User: The target is a bacterial DUF559 domain-containing protein.

Target sequence: MTQLYNKDSEKEKRRLLRQNITKCETLLWEKLRDRQLENCKFRRQYSVDKFVIDFYSPELRLAIEIDGESHFEKGAVEYDKARQEFIESAKITFIRFTNNDVYGNFSGVLESIAEKIRELRE

Starting minibinder: MTLPELLAEAKRLIAEIYAYADANGLPRKGVFFYVDPEKDPPDLYRMKSELKRVDKEIFAKLAQ

Predicted starting complex, target first:
């Protein structure tokens, strides 16, 4: 099976990963995409160094993550520590929400992101 | 309530919470983010709890 060695194979892998994204991530993306929130461009599943960020705005260096679904397993403490150190060194502003925040406070999550966007643009 | 009505209600509650924060010298930053029954003043707790209830209905309708 040689499909994994070409660009189409890598594109297919990225597509499958997106299909495994949680319902919370999918619904949040539907409100962030196409500059819908404060005219800010976000990218989904954005790779920075060797880390993947759920939603990222290059304009603002703003990273948004939803905990518990996208990337962590047992023994991931070292991965989280290295990731946090990288984020701090790259001067990325980081916002983390739980799935419960998105599920139970969706409008509040969106408004919190909007306020951060406005703050960073000051 | 219909989805449009729920979205309008959420917008109204967000504005109400912001007005409360401004009137009471509280920062707007993060004001929606955590409902704290022990630390939130009663009116703020009520508004945040109502917003949480409305948002659960919005989420349920969007997830259908």
């Amino acid at each position: 099976m040689t499909q994994l060695y070409n660009k189409d194979s890598e594109k297919e892998k990225r597509r499958l990963l997106r299909q495994n994204i949680t319902k919370c991530e999918t619904l949040l993306w539907e409100k962030l995409r196409d500059r819908q929130l404060e005219n800010c461009k976000f990218r989904r599943q954005y790779s920075v160094d060797k880390f993947v960020i759920d939603f990222y705005s290059p304009e603002l260096r703003l990273a948004i993550e939803i905990d518990g679904e996208s990337h962590f397993e047992k023994g991931a403490v070292e991965y989280d520590k290295a990731r946090q150190e990288f984020i701090e060194s790259a001067k990325i502003t980081f916002i983390r929400f739980t799935n419960n925040d998105v599920y139970g406070n969706f409008s509040g999550v969106l408004e919190s992101i909007a306020e951060k966007i406005r703050e960073l643009r000051e | 309530m219909t989805l449009p009505e729920l979205l309008a209600e959420a917008k109204r509650l967000i504005a109400e919470i912001y007005a409360y924060a401004d009137a009471n010298g509280l920062p707007r930053k993060g004001v929606f983010f955590y409902v704290d029954p022990e630390k939130d003043p009663p009116d703020l707790y009520r508004m945040k709890s109502e917003l949480k209830r409305v948002d659960k209905e919005i989420f349920a309708k969007l997830a259908q």

Model: All structures and binding effects discussed here are predictions from computer-generated interfaces, not measurements.

User: Would you keep the R28M+D55A variant or drop it?

Model: Drop it; predicted binding suffers. The binder loses a positive charge at Arg28, in its loop, and a negative charge at Asp55, in helix 2. Neither this candidate nor the starting design docks reliably, so contacts cannot explain the difference. The starting design remains the template, the best so far and the base for new mutations.

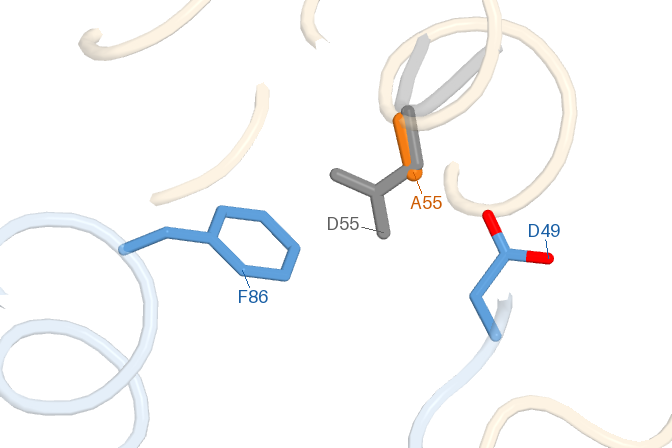
D55A near target Asp49 and Phe86, with the old binder laid onto the new pose; in close-ups the old side chain is gray, the new one orange and target residues blue. Throughout, dashed lines are the polar contacts of just the one model drawn; the text follows the consensus of the predictions, so the two can differ.

User: Would F33Y+D55E strengthen how the binder grips the target?

Model: No, the predicted grip weakens. The binder's loop residue Phe33 gains a hydroxyl, while position 55 keeps its negative charge on a longer side chain. The docking stays uncertain, and neither mutation can be singled out.

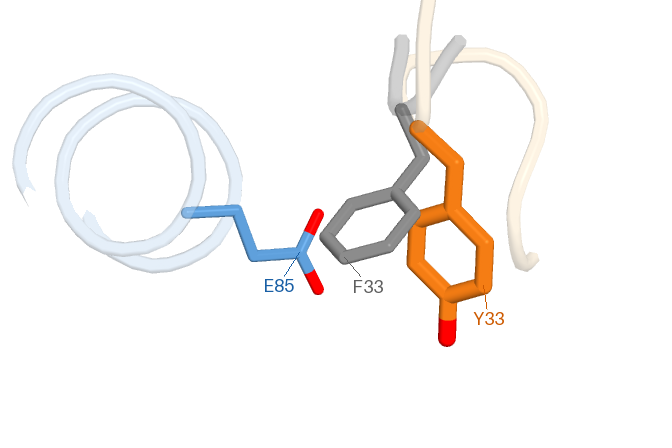
F33Y near target Glu85, with the old binder laid onto the new pose.

User: Would A10G+F33L+K52R+K56N outcompete the template for the target?

Model: No, the predictions suggest it would lose. The binder gives up a methyl group in helix 1 and an aromatic ring in the loop, while two helix 2 lysines become arginine and neutral asparagine. No dependable binding mode emerges to show which change matters.

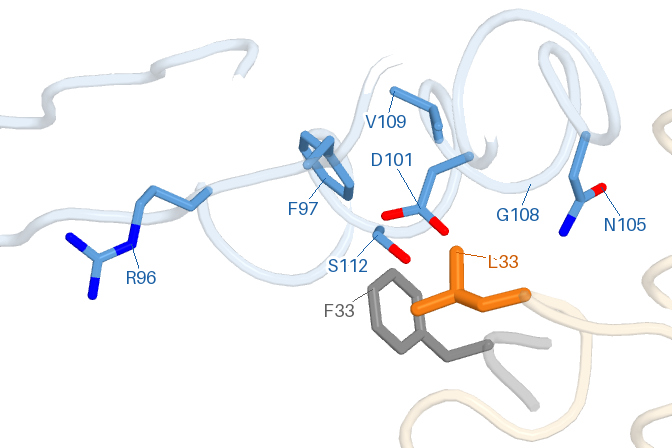
F33L with target Arg96, Phe97, Asp101, Asn105, Gly108, Val109 and Ser112.

User: Is the D55L variant a stronger or weaker binder than the template?

Model: Weaker, as modelled. Leucine replaces the binder's Asp55 with a hydrophobic side chain that cannot form hydrogen bonds. The placement is still unresolved, so simply removing this charge appears insufficient.

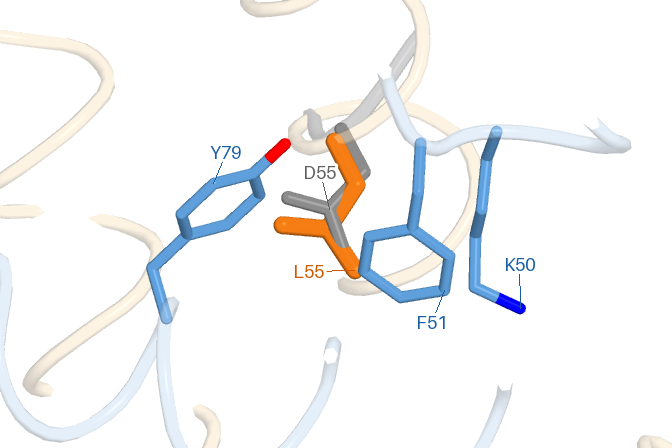
D55L near target Lys50, Phe51 and Tyr79, with the old binder laid onto the new pose.

User: How does A10H alter the way the binder recognises the target?

Model: Predicted recognition worsens. A polar ring replaces the small Ala10 in the binder's helix 1, but there are no trustworthy contacts, before or after, to say why that hurts.

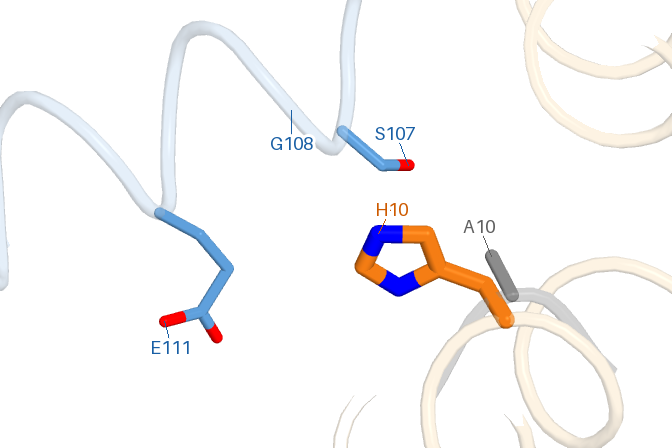
A10H with target Ser107, Gly108 and Glu111.

User: Is R28Q+K52L a gain-of-affinity change?

Model: No, it reduces predicted affinity. The binder loses positive charges in the loop and helix 2, gaining an amide and a hydrophobic side chain. It still finds no definite site, leaving the cause open.

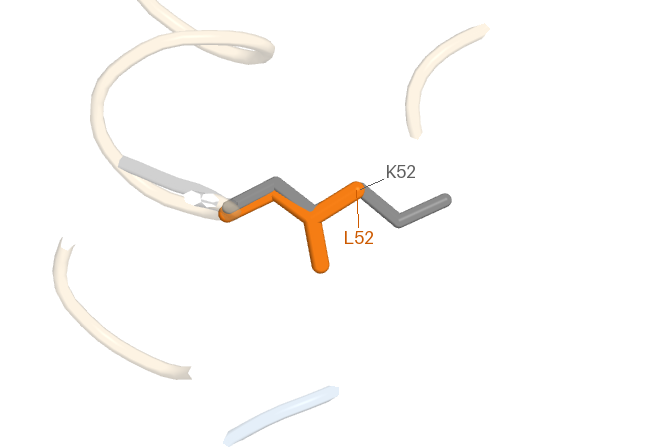
K52L, with the old binder laid onto the new pose and no target residue close enough to draw.

User: Would you keep K29F+F33Y+L51I+L62M or drop it?

Model: Drop it; computed binding suffers. The binder's loop gains a ring at position 29 and a hydroxyl at 33, and two helix 2 leucines become other hydrophobic residues. None of this settles the docking, so the template is still the starting design.

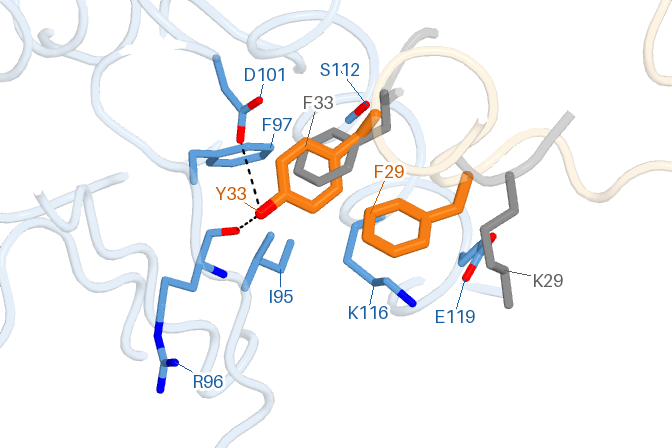
F33Y and K29F with target Ile95, Arg96, Phe97, Asp101, Ser112, Lys116 and Glu119.

User: Would A10Q+F59R strengthen the binder's grip?

Model: No, it is expected to weaken it. The binder's Ala10 becomes larger and polar, and Phe59 in helix 2 trades its ring for a positive charge. With both structures uncertain, no particular interaction can be blamed.

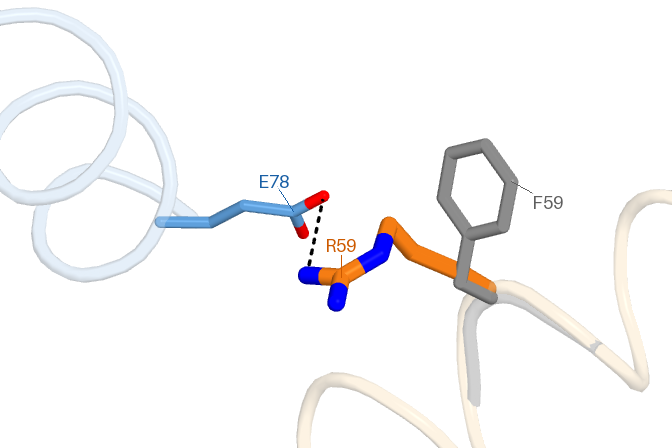
F59R near target Glu78, with the old binder laid onto the new pose.

User: Would the D55N variant outcompete the template?

Model: Yes, by a wide predicted margin, and the binder now has a well-defined position on the target. Its Asn55 rests against target Asn105, hydrogen bonds to Asn105 and Ser107, and also bonds to the backbone of Phe106 and Ser107.

Asparagine is about the size of aspartate, but it is neutral and can both donate and accept hydrogen bonds. That combination probably suits this polar stretch at the start of a target helix. The alanine and leucine tried here lack such bonding groups, while aspartate and glutamate are charged and normally only accept. D55N becomes the template.

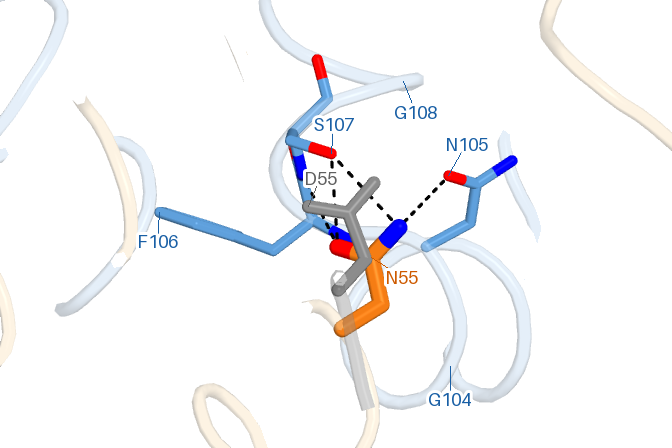
D55N with target Gly104, Asn105, Phe106, Ser107 and Gly108.

User: Is L7W+L62E a stronger or weaker binder than that template?

Model: Stronger, in the predictions. In the binder's helix 1, Leu7 touches only target Phe106, whereas Trp7 spreads across Lys31, Phe106, Ser107 and Leu110. In helix 2, Leu62 lies against target Leu27 and Phe106; Glu62 keeps Leu27, gives up Phe106 and forms a salt bridge with Lys31. Elsewhere, binder Phe59 gains target Val102, and binder Ile58 loses Phe106.

A broad ring over a largely hydrophobic patch and an acid beside a lysine are both plausible benefits, though their shares cannot be separated. Both mutations join the template.

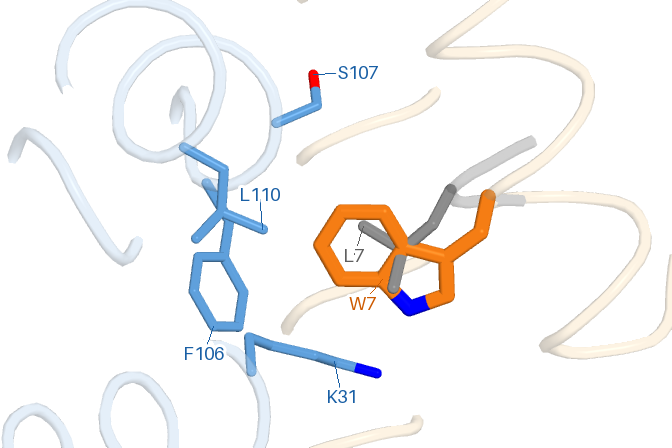
L7W with target Lys31, Phe106, Ser107 and Leu110.

User: How does A10V+F59K alter recognition?

Model: Predicted recognition worsens sharply, and the defined binding mode disappears. In the template, binder Phe59 nestles against target Leu27, Val102 and Tyr103, while binder Ala10 only grazes Ser107. A charged lysine is probably a poor match for that hydrophobic patch. However, the branched valine could also crowd the interface or disturb helix 1, so the loss belongs to the pair.

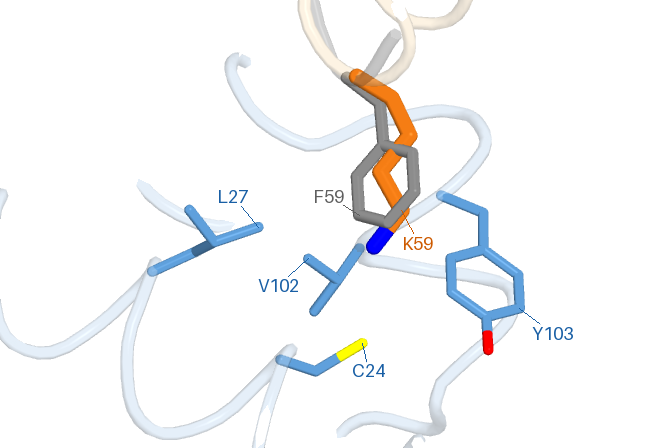
F59K with target Cys24, Leu27, Val102 and Tyr103, with the variant laid onto the earlier design's pose.

User: Is Y18F a gain-of-affinity substitution?

Model: No, it greatly reduces predicted affinity. Tyr18, in the binder's helix 1, leans on target Glu111 and hydrogen bonds to Glu111 and Glu115. Phe18 touches both but has no hydroxyl to bond with.

The binder's loop contacts change too. Lys29 loses its salt bridge to target Glu119, and both the Gly30 backbone bond and the Phe32 contact with target Glu115 disappear. Binder Arg28 gains a salt bridge to Glu115, and the Phe32 backbone bonds to target Asn105, evidently without making up the loss. In this template, the hydroxyl may help hold that edge of the interface together. Tyr18 stays.

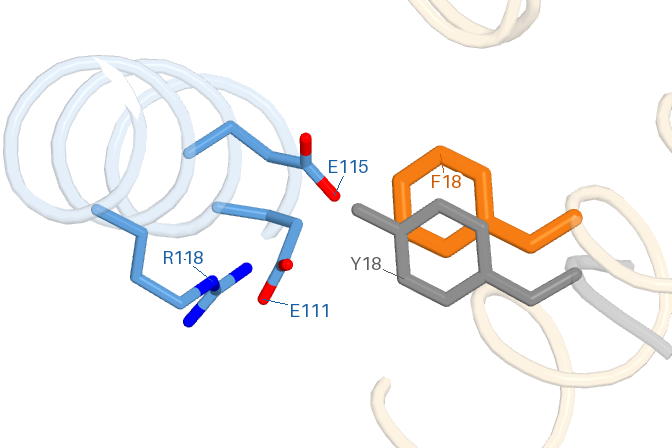
Y18F with target Glu111, Glu115 and Arg118.

User: Would you keep Y18F+V31L+F32L+K56I or drop it?

Model: Keep it; predicted binding improves. Binder Phe18 again lacks the tyrosine's hydrogen bonds, though it still touches target Glu111. In the binder's loop, position 31 makes no lasting target contact as either valine or leucine. Phe32 lies against target Gly108, Glu111 and Glu115; the smaller Leu32 keeps only Glu111 but adds a backbone hydrogen bond to Asn105. In helix 2, Ile56 sits against target Tyr103, which Lys56 only brushes.

Binder Phe33 also gains target Ser112. Binder Lys29 loses its salt bridge to Glu119 along with an unfavorable approach to target Lys116, and the Gly30 backbone lets go of Glu115.

Better hydrophobic contact at Tyr103 and a reseated loop may explain the gain, but no single mutation can take the credit. Since Y18F alone is strongly unfavorable, its companions apparently offset or remove its cost. All four enter the template.

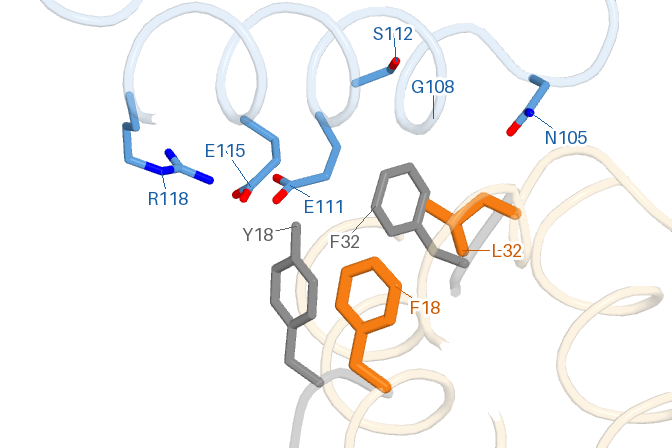
F32L and Y18F with target Asn105, Gly108, Glu111, Ser112, Glu115 and Arg118.

User: Would F18K strengthen the grip?

Model: No, predicted binding stays roughly where it is. Binder Lys18 keeps the contact with target Glu111 and adds salt bridges to Glu111 and Glu115, but it also approaches the positive Arg118. That repulsion, together with the cost of stripping water from charged groups, may cancel the attraction. The template keeps Phe18.

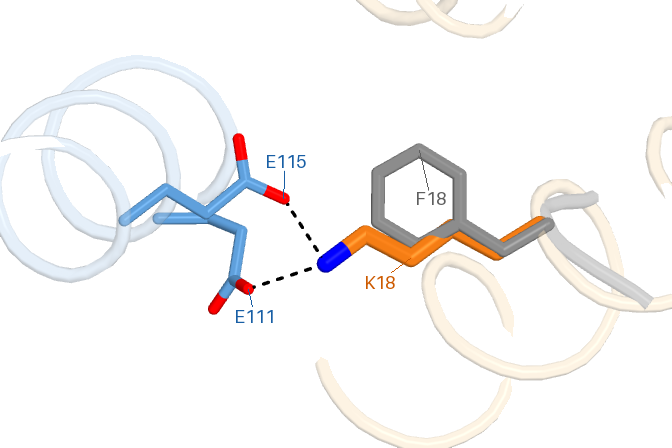
F18K with target Glu111 and Glu115.

User: Would E62S+A63V outcompete the template?

Model: Plausibly not; they look evenly matched in the predictions. At the end of the binder's helix 2, Ser62 still touches target Leu27 but loses the salt bridge to Lys31. Val63 keeps the alanine's contact with target Lys23, adds a backbone hydrogen bond to it and reaches Asn20. Binder Phe59 gains target Leu16 and Leu17 while losing Val102.

The new contacts may compensate for the salt bridge, or the bridge may contribute little. The template is unchanged.

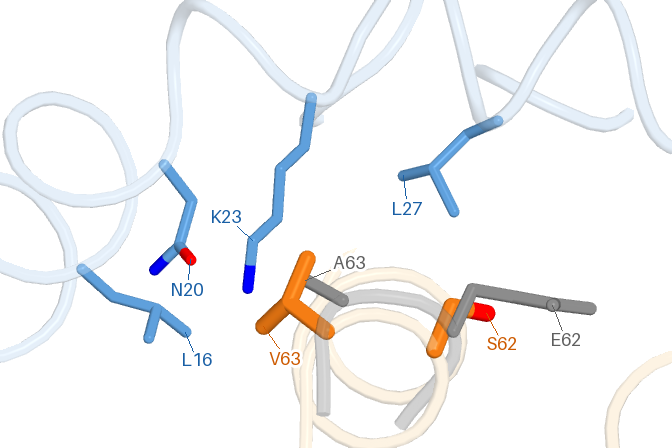
A63V and E62S with target Leu16, Asn20, Lys23 and Leu27, with the old binder laid onto the new pose.

User: Is I56W a stronger or weaker binder than the template?

Model: Weaker, as computed. Binder Trp56 keeps the isoleucine's contact with target Tyr103 and extends to Gly104, but binder Phe59, a helical turn away, loses target Cys24 and Val102. The bulky ring probably shifts helix 2, gaining surface locally at its neighbor's expense. Ile56 stays.

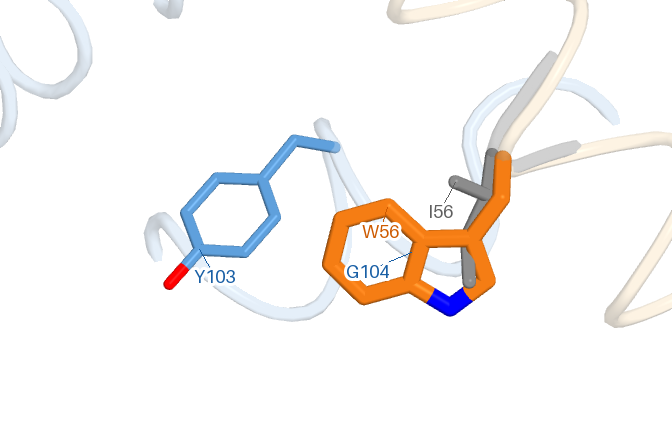
I56W with target Tyr103 and Gly104.

User: How does A10G alter recognition?

Model: Predicted recognition is essentially unchanged. Binder position 10 only skims target Ser107 as either alanine or glycine, so the methyl group seems to add little. Binder Leu32 loses its contact with target Glu111 at no evident cost. The template retains Ala10.

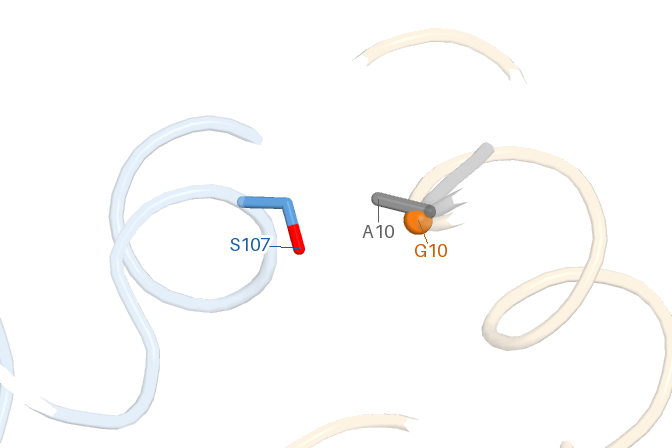
A10G with target Ser107.

User: Is F59A+E62Y a gain-of-affinity change?

Model: No, predicted affinity falls steeply. Binder Phe59 contacts target Lys23, Cys24, Leu27, Val102 and Tyr103, whereas Ala59 scarcely reaches Tyr103. Binder Tyr62 lies against target Leu27 and Phe106 but cannot form the glutamate's salt bridge with Lys31. Binder Ile56 also loses Tyr103, while Leu32 gains target Gly108.

Emptying the space filled by the phenylalanine looks costly, but the tyrosine could be responsible too. Neither mutation is carried forward.

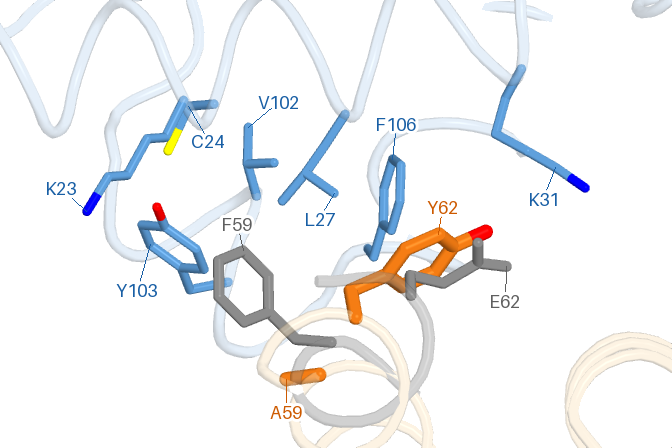
F59A and E62Y with target Lys23, Cys24, Leu27, Lys31, Val102, Tyr103 and Phe106.

User: Would you keep E62Y on its own or drop it?

Model: Drop it; predicted binding suffers badly. Binder Tyr62 touches target Thr26, Leu27 and Glu30, and the salt bridge to Lys31 is gone. Binder Asn55 loses contact with target Gly104, and Phe59 with Val102.

Serine also lacks the bridge and is tolerated alongside A63V, so the ring's bulk may be part of the problem, nudging helix 2 out of place. Because E62Y does so much damage alone, the previous candidate cannot reveal what F59A costs.

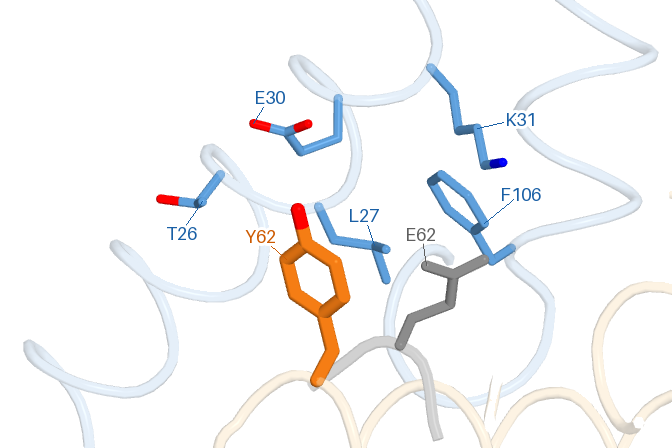
E62Y with target Thr26, Leu27, Glu30, Lys31 and Phe106.

User: Which design is best overall, and what does this target want from a binder?

Model: The best carries L7W+Y18F+V31L+F32L+D55N+K56I+L62E. It has a confidently modelled interface and is predicted to bind far better than the starting design.

Its sequence: MTLPELWAEAKRLIAEIFAYADANGLPRKGLLFYVDPEKDPPDLYRMKSELKRVNIEIFAKEAQ

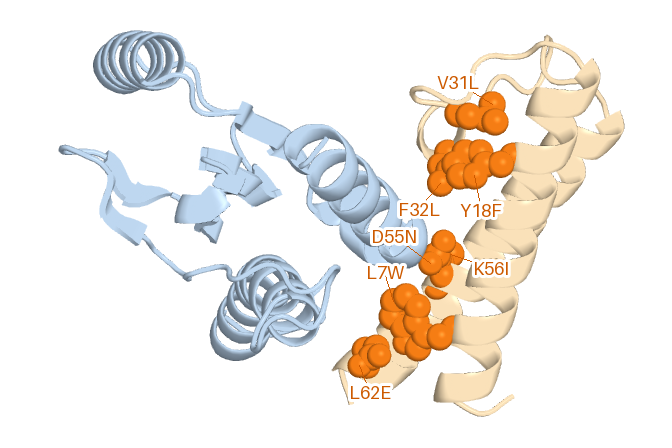
The whole final complex, with the target pale blue, the binder pale orange and the side chains that differ from the start as orange spheres.

The predictions most clearly favor asparagine at binder position 55, a compact neutral amide that hydrogen bonds to the target's backbone at Phe106 and Ser107 and to the Ser107 side chain. Around it they favor hydrophobic contact: binder Trp7 over target Phe106 and Leu110, Ile56 against Tyr103, and Phe59 among Cys24, Leu27, Val102 and Tyr103. From the binder's loop, Phe33 covers target Phe97, Gly108 and Val109, and the Leu32 backbone bonds to Asn105. Binder Glu62 pairs with target Lys31, while Ile14 and Phe18 lean on target Glu111. Apart from Asn55, these preferences rest largely on combined mutations or modelled contacts.

There is some room for variation, with glycine at binder position 10, lysine at 18, and serine at 62 together with valine at 63 all predicted to be about neutral. The predictions disfavor an acidic or purely hydrophobic residue at 55, tryptophan at 56, tyrosine at 62, and removing the Tyr18 hydroxyl without accompanying changes. Replacing Phe59 also looks risky, though it is never changed alone. Extra bulk appears useful only where it leaves the neighboring contacts of helix 2 in place.